Interviewer: The target is the probable dual-specificity RNA methyltransferase RlmN from Desulfurellales.

Its sequence is: MIDIMSLEYDELKSILIGLGYEKYRAEQIFSFLYKQRIEGFDDITVLKKEVRRQLKEQFFIYKIEEKTSYAADDGTKKYLFKLNDGMLIESVLIPMEANRFTICVSTQAGCRMGCKFCATGRMGFKRNLSTSEIVSQVVYILKVNNLKTANVVYMGMGEPLDNYENTVKSIKILSDDRGLSISKRRITLSTAGITPGVNKLKKDLPNINMALSLHSIISKKRSMIMPINDTYPIDEVLNELKDFPMPRRKRITFEYVMIKGINDTKDDLKALLKVMSNFKCKLNIIPLNKHDLLGTKFEPTPMDRIEEFADYLRNKGMFVTIRKSKGSSINAACGMLATKAS

The starting minibinder is: DDDDEEFRKALREVLRELVDKYYEGKISKENFFVLLVFLFFRLNPNEKQAAIFFRTLAELLKERKEDYKKIMKEILDEFDFDDSYFDEVFN

In silico complex, binder last:
Amino acid sequence: MIDIMSLEYDELKSILIGLGYEKYRAEQIFSFLYKQRIEGFDDITVLKKEVRRQLKEQFFIYKIEEKTSYAADDGTKKYLFKLNDGMLIESVLIPMEANRFTICVSTQAGCRMGCKFCATGRMGFKRNLSTSEIVSQVVYILKVNNLKTANVVYMGMGEPLDNYENTVKSIKILSDDRGLSISKRRITLSTAGITPGVNKLKKDLPNINMALSLHSIISKKRSMIMPINDTYPIDEVLNELKDFPMPRRKRITFEYVMIKGINDTKDDLKALLKVMSNFKCKLNIIPLNKHDLLGTKFEPTPMDRIEEFADYLRNKGMFVTIRKSKGSSINAACGMLATKAS
Amino acid sequence: DDDDEEFRKALREVLRELVDKYYEGKISKENFFVLLVFLFFRLNPNEKQAAIFFRTLAELLKERKEDYKKIMKEILDEFDFDDSYFDEVFN
């Protein structure tokens, strides 16, 4: 049986035609999956019972399982999903201004319920989510919160460009006007920087927003906190991002967690200013608390230093924001820390 | 072992805050369990660190309640651990 939630429209259409369905069935079925958000083929009552039975013999509709969720005081809602193989992923619903919402999705998994260790950091397994496992995070959260749409950010667990095919296909499903209709201008792909993936993405998905998990512009320091820098040096990643076909009037976002004595020094500030002055970007500084750095040797940069760092860059004409955590008990923001574990 | 002791000390501070909020009535039992799951998940602990996590939690709960073994069993059930893991951590 075929997982129908893993099929982009053209794939669904090709498969349905090959199984003997009429050509118009593809758009009809795709619309019910994503606009009506059906849970089973029997919900499509405009189809004859024999057609629904035939669909059930050939396809299944993947359903993601919510293990638990937590609603923070600021309206942020975190979801822990349990996948069919027992792997866990996190998704986050973030309220925005004007009653808008952002859904943060994961693209890879590395932890399993009931395991003696959450494991896959260095020795465990890390697996790519299927297209349906990515898409279903959005579909589920929209449905259980009675939302018609949301912004989507690929900032959860995993590196999206390490799960290239499923990530690209999931974005095609999310942005298809026959279904969820989430404009590409409302989709942001965040990467730690896989240079060949960024290059390939220019052709495969122009006009999405891009964010880079930067965290240091000084390569040796970046390698201390992001081992991927040893494989894909930051200067090469920036070179590829410089000509990425962004949506009109959008800037690439540099994400910058501040770590005391590592990336918050005067040398870091000077190097960052030099790069930012020659790049169409904005900087989003992310304060950490001690919980965020448990299991590491690192300490968070004090807030007064963060504000000084940001003000210096702003006084030089750079676009800089500081993400403020509202202090809910455990990290209410979407999971930037997943990029630190890679 | 110095790294493990530093981990344990930092973890204890975080867990104490959650345990205190629970016993002060500032978070529900359900939210206490959920927050423990999210914390554990975000720590991505190795096997030794996982044992430290649950032993530290048990110590803090024991300081607050004589029936800590019952609540620890409920917490481990929330993590989908079987009864043998409880024995490994506390026996």

All structures and outcomes here are computed predictions, not measurements.

The first variant changes binder Phe7 to Gln, Leu35 to Glu and Phe38 to Tyr. On the target, Phe7 grazes Gly295, Leu35 meets Tyr70 and Ile330, and Phe38 sits among Thr68, Tyr70, Lys78, Tyr79, Leu80 and Glu90. Could these mutations give a tighter hold?

Designer: No, a looser hold is predicted, so the starting design remains the parent. No reliable pose emerges, leaving no contacts to explain the loss.

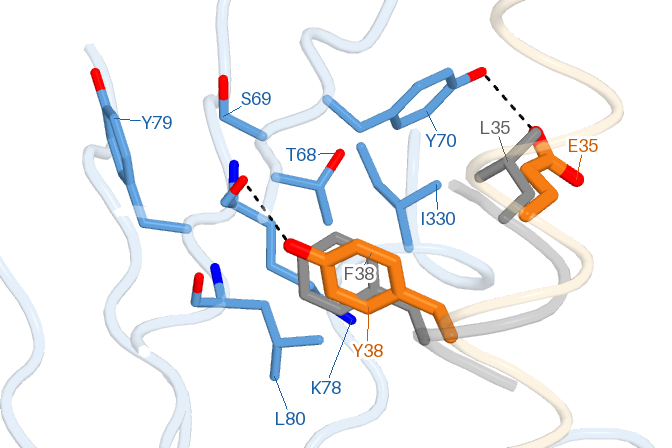
Phe38 to Tyr and Leu35 to Glu, with old side chains gray, new ones orange, and target residues including Tyr70, Leu80 and Ile330 blue. Each close-up shows one of several predicted models, with close polar atoms joined by dashes; the description keeps to bonds found in a majority of the models.

Interviewer: Binder Phe7 skims target Gly295, while loop residue Asp80 forms salt bridges with target Lys67 and Lys82 and touches Met113. Does Phe7 to Tyr with Asp80 to Met enhance affinity?

Designer: No, predicted affinity is diminished. The binder's placement is uncertain. Methionine cannot form those salt bridges, which may matter, but neither mutation is isolated.

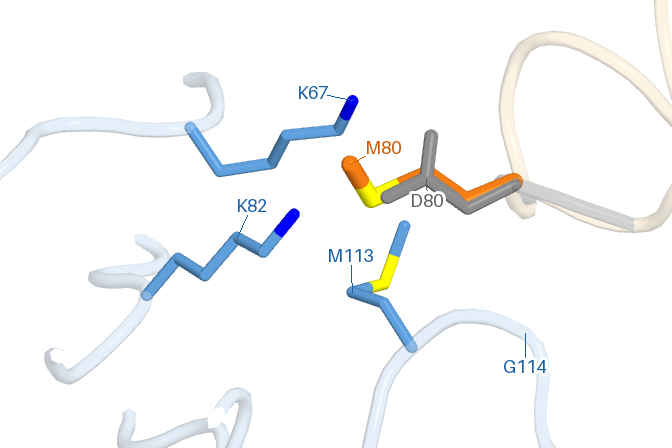
Asp80 to Met, overlaid on the parent's pose, near target Lys67, Lys82 and Met113.

Interviewer: In binder helix 2, Phe41 contacts target Leu80, Leu88, Ile89, Cys111 and Met157. Is the Phe41 to Val variant predicted to be the better binder?

Designer: No, it is predicted comparable, and the parent stays. The pose shifts, and valine still reaches Leu80, Leu88 and Met157, suggesting this greasy patch needs no aromatic ring.

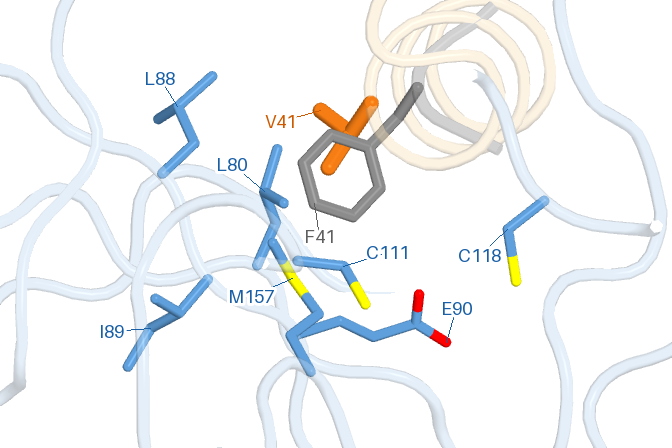
Phe41 to Val beside target Leu80, Leu88 and Met157.

Interviewer: Now take Phe7 to Gln, Phe38 to Lys and Pro45 to Met. Binder Phe7 brushes target Gly295, Phe38 lies against the target strands around Tyr70, and Pro45 makes a backbone hydrogen bond with target Cys118. Is affinity likely to rise or fall?

Designer: It is likely to fall sharply, and no dependable pose is found. Lysine may be poorly suited to a partly nonpolar site beside target Lys78, though any of the three mutations could contribute.

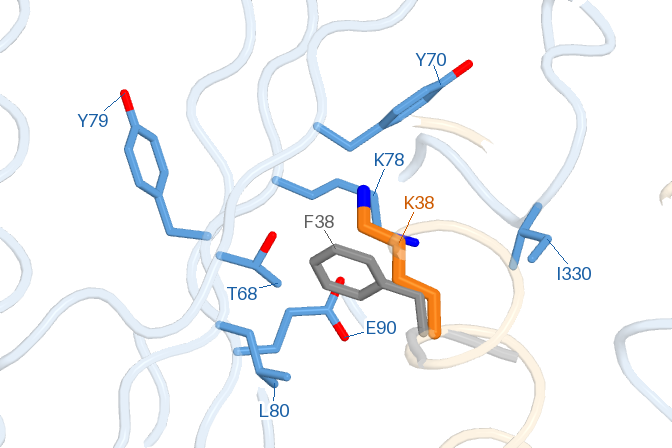
Phe38 to Lys, overlaid on the parent's pose, among target Tyr70, Lys78, Leu80 and Glu90.

Interviewer: Glu88, in binder helix 5, forms a salt bridge with target Lys116. What happens with Glu88 to Asp?

Designer: Predicted binding stays level, and the mutation is not kept. The shorter aspartate has no stable target contact, while binder Glu78 gains a backbone hydrogen bond to target Lys67. The bridge may be dispensable, or its loss offset.

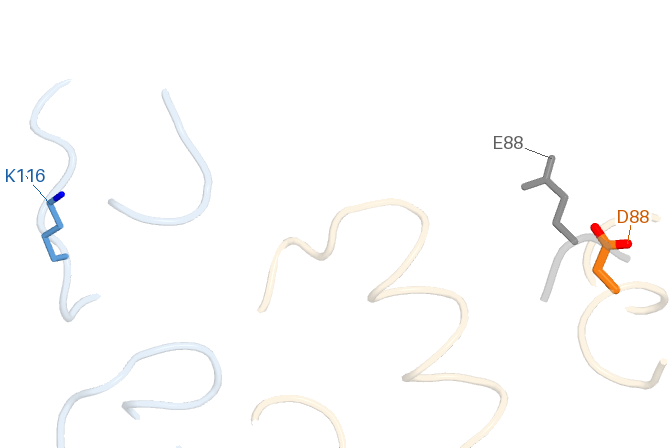
Glu88 to Asp near target Lys116.

Interviewer: Binder Val14, in helix 1, touches target His291. In helix 2, Val34 meets target Tyr70 and Val37 just reaches Leu80. Could Val14 to Ile, Val34 to Ser and Val37 to Leu tighten the hold?

Designer: Yes, a much tighter hold is predicted, and this becomes the parent. Ile14 stays against His291, Ser34 hydrogen-bonds to target Thr68, and Leu37 rests on that threonine too. The backbone bond from binder Glu78 to target Lys67 also appears. Fuller packing and a well-placed hydroxyl may both help, but their contributions cannot be separated.

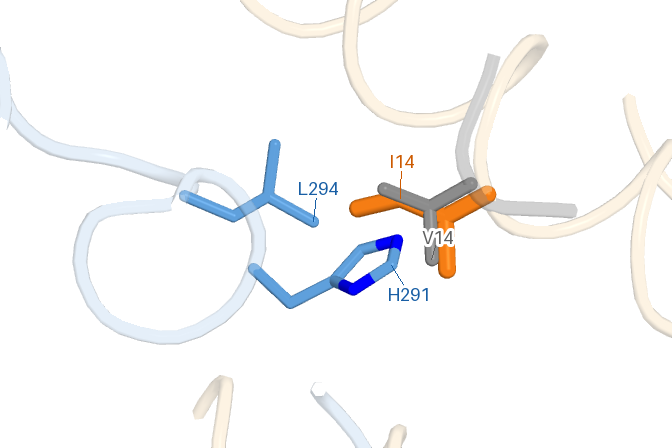
Val14 to Ile beside target His291 and Leu294.

Interviewer: Glu78, in binder helix 4, now has that backbone bond to Lys67. Does Glu78 to Phe show enhanced affinity over the parent?

Designer: Yes, computed affinity is enhanced, and the mutation is carried forward. Phe78 keeps the bond and lies against target Thr68, while binder Leu37 trades Thr68 for target Leu80. The ring plausibly adds packing that glutamate lacks.

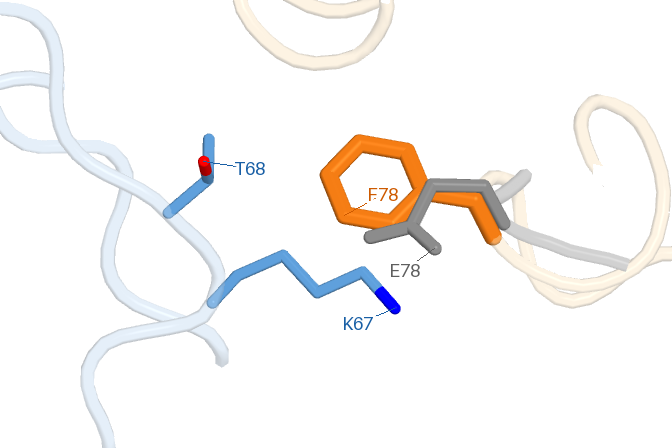
Glu78 to Phe beside target Lys67 and Thr68.

Interviewer: Binder Phe38 nestles among target Thr68, Ser69, Tyr70, Lys78, Tyr79, Leu80 and Glu90. Is Phe38 to Tyr alone predicted to make a better binder?

Designer: No, it is predicted worse. Tyrosine hydrogen-bonds to Glu90 but otherwise retains only Lys78 and Leu80. Accommodating the hydroxyl seems to cost more packing than the bond repays.

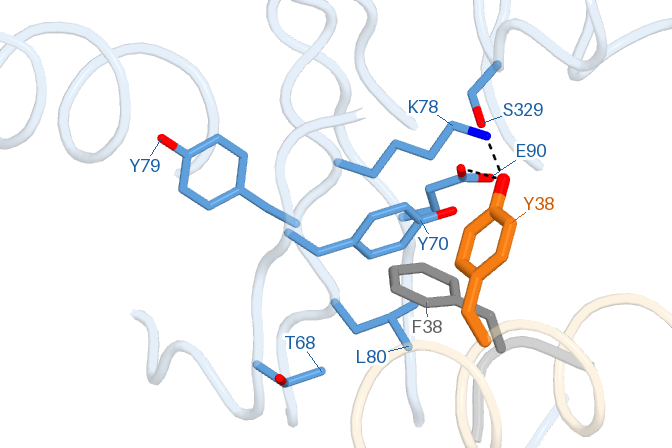
Phe38 to Tyr among target Tyr70, Lys78, Leu80 and Glu90.

Interviewer: Binder Phe38 fills that same site, Asn44 touches target Met123, and Asp80 pairs with target Lys67 and Lys82. Would Phe38 to Leu, Asn44 to Tyr and Asp80 to Tyr gain or lose affinity?

Designer: A large loss is expected. Leu38 makes only glancing contacts, Tyr44 stays on Met123, and Tyr80 leans on Lys67 without either salt bridge. The pose shifts, separating binder Phe41 from target Ile89 and binder Phe78 from target Thr68. Poorer filling and lost charge pairing could both contribute.

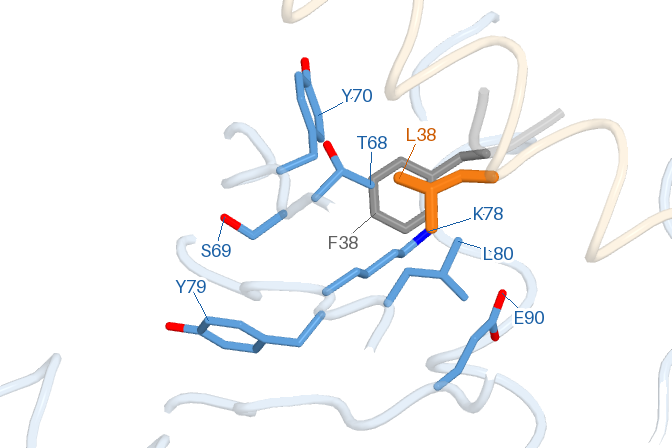
Phe38 to Leu among target Tyr70, Lys78 and Glu90.

Interviewer: Binder Leu11 grazes target Leu294, Glu17 has no lasting contact, and Leu37 meets target Lys67 and Leu80. What happens with Leu11 to Val, Glu17 to Gln and Leu37 to Phe?

Designer: Modelled binding deteriorates. Val11 loses touch, Gln17 brushes target His291, and Phe37 adds target Leu88. The binder shifts, again giving up the Phe41 contact with Ile89 and the Phe78 contact with Thr68. The bulkier ring might be displacing its neighbours, though it is not isolated here.

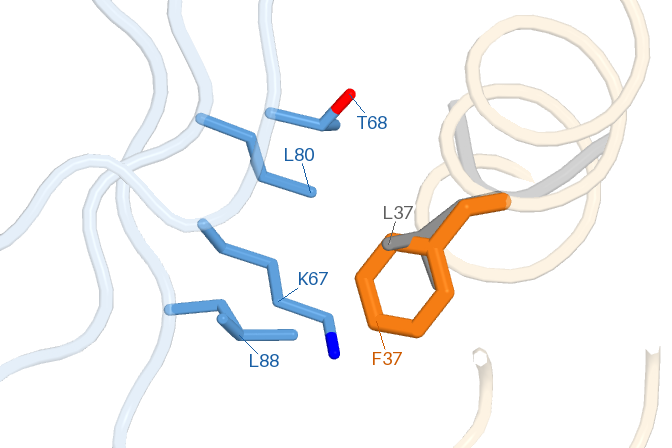
Leu37 to Phe near target Lys67, Leu80 and Leu88.

Interviewer: Binder Glu17, in helix 1, has no regular partner on the target. Does Glu17 to Asp enhance affinity?

Designer: No, predicted affinity is comparable, and the parent stays. Aspartate also finds no partner, which probably explains the indifference.

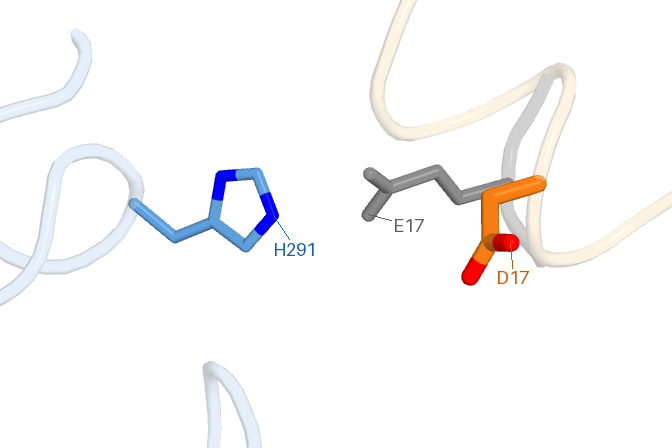
Glu17 to Asp with target His291.

Interviewer: Leu43, in binder helix 2, rests against target Leu294. Is the Leu43 to Tyr variant predicted to bind better?

Designer: No, it is predicted worse. Tyrosine keeps Leu294 and adds a hydrogen bond to the backbone of target His291, so the contacts do not explain the decline.

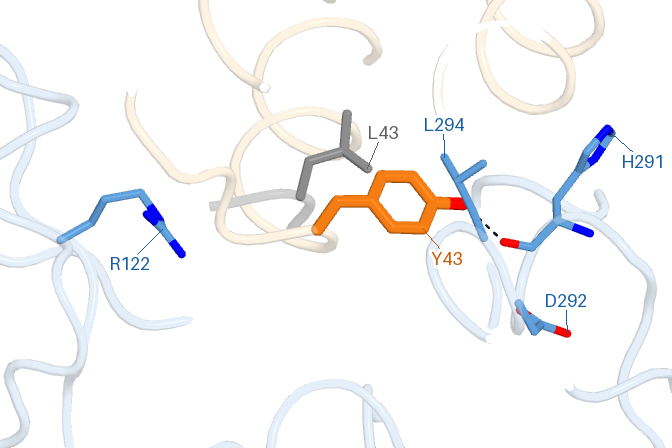
Leu43 to Tyr near target His291 and Leu294.

Interviewer: Binder Asn31 and Leu35 both lie against target Tyr70. Is Asn31 to Tyr with Leu35 to Thr likely to gain or lose affinity?

Designer: It is expected to lose affinity. Tyr31 maintains the contact, but Thr35 scarcely reaches Tyr70, and binder Phe38 loses target Ser69. Thinner nonpolar cover around Tyr70 is a possible cause.

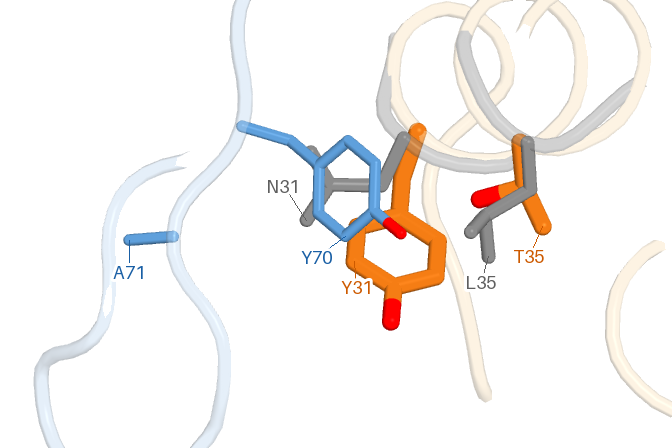
Asn31 to Tyr and Leu35 to Thr beside target Tyr70 and Ala71.

Interviewer: Binder Ala10 lightly touches target Leu294, and Asn31 sits on target Tyr70. What happens with Ala10 to Leu and Asn31 to Met?

Designer: Binding is predicted to deteriorate. Leu10 settles against Leu294, Met31 keeps Tyr70, and binder Glu47 gains target Phe117. However, binder Arg42 loses its salt bridge to target Glu90, which may outweigh the added packing.

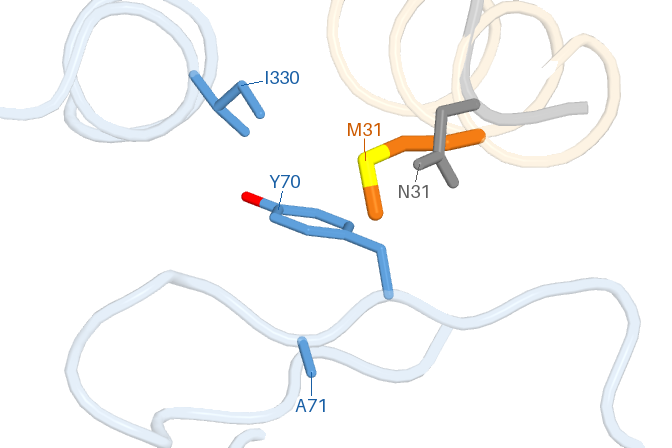
Asn31 to Met near target Tyr70, Ala71 and Ile330.

Interviewer: Binder Ala10 skims target Leu294, while Phe41 contacts target Leu80, Leu88, Ile89, Glu90 and Met157. Could Ala10 to Gln with Phe41 to Val improve binding?

Designer: Yes, predicted binding improves, making this the parent. Gln10 lies along Leu294 and hydrogen-bonds to the backbone of target Gly295 and Thr296. Val41 touches target Leu80, Leu88, Cys111 and Met157, while binder Leu37 gains Leu88 and binder Phe40 gains Cys111. Valine alone is neutral in the starting design, which hints at glutamine's bonds as the cause, although the parent differs.

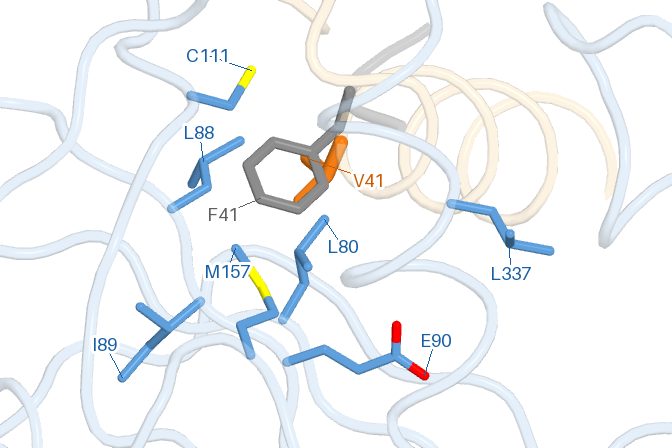
Phe41 to Val among target Leu80, Leu88, Cys111 and Met157.

Interviewer: Binder Asn31 meets target Tyr70, and the binder's loop residue Asn46 has no consistent contact. Could Asn31 to Asp with Asn46 to Ser give a tighter hold?

Designer: No, the modelled hold stays similar, and neither mutation is kept. Asp31 remains on Tyr70, Ser46 grazes target Met123, and binder Leu35 picks up target Ile330. These changes appear too modest to matter.

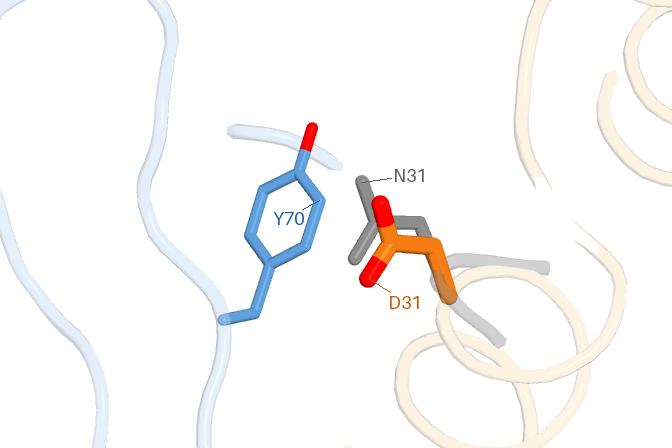
Asn31 to Asp beside target Tyr70.

Interviewer: Which design comes out best overall?

Designer: The one combining Ala10 to Gln, Val14 to Ile, Val34 to Ser, Val37 to Leu, Phe41 to Val and Glu78 to Phe. It is predicted to bind far better than the start, with a confidently modelled interface.

Its sequence is: DDDDEEFRKQLREILRELVDKYYEGKISKENFFSLLLFLFVRLNPNEKQAAIFFRTLAELLKERKEDYKKIMKEILDFFDFDDSYFDEVFN

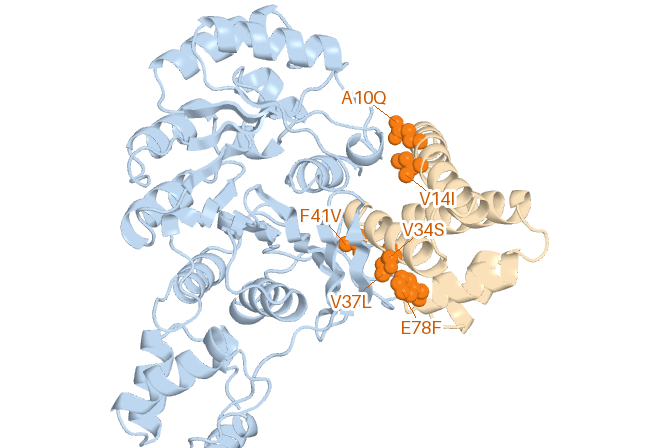
The whole final complex, with the target pale blue, the binder pale orange and side chains that differ from the start as orange spheres.

Interviewer: What does this target want from a binder?

Designer: The predictions favor a largely nonpolar helix 2 against the target's strands. That means phenylalanine at binder position 38, leucines at 35 and 37, and a hydrophobic residue at 41, where valine suffices. Around target Thr68, they favor a ring at binder position 78 and, as part of a combined change, a small hydroxyl at 34.

In the favored design, binder Gln10 bonds to the target backbone, while binder Ile14 and Leu43 cover the region of target His291 and Leu294. Binder Asp80 pairs with target Lys67 and Lys82, and binder Arg42 with target Glu90.

The predictions disfavor tyrosine at binder positions 38 and 43, despite the new hydrogen bonds. Variants that otherwise replace Phe38, make position 35 polar, put a ring at 37 or remove the charge at 80 also fare worse, though always alongside other mutations.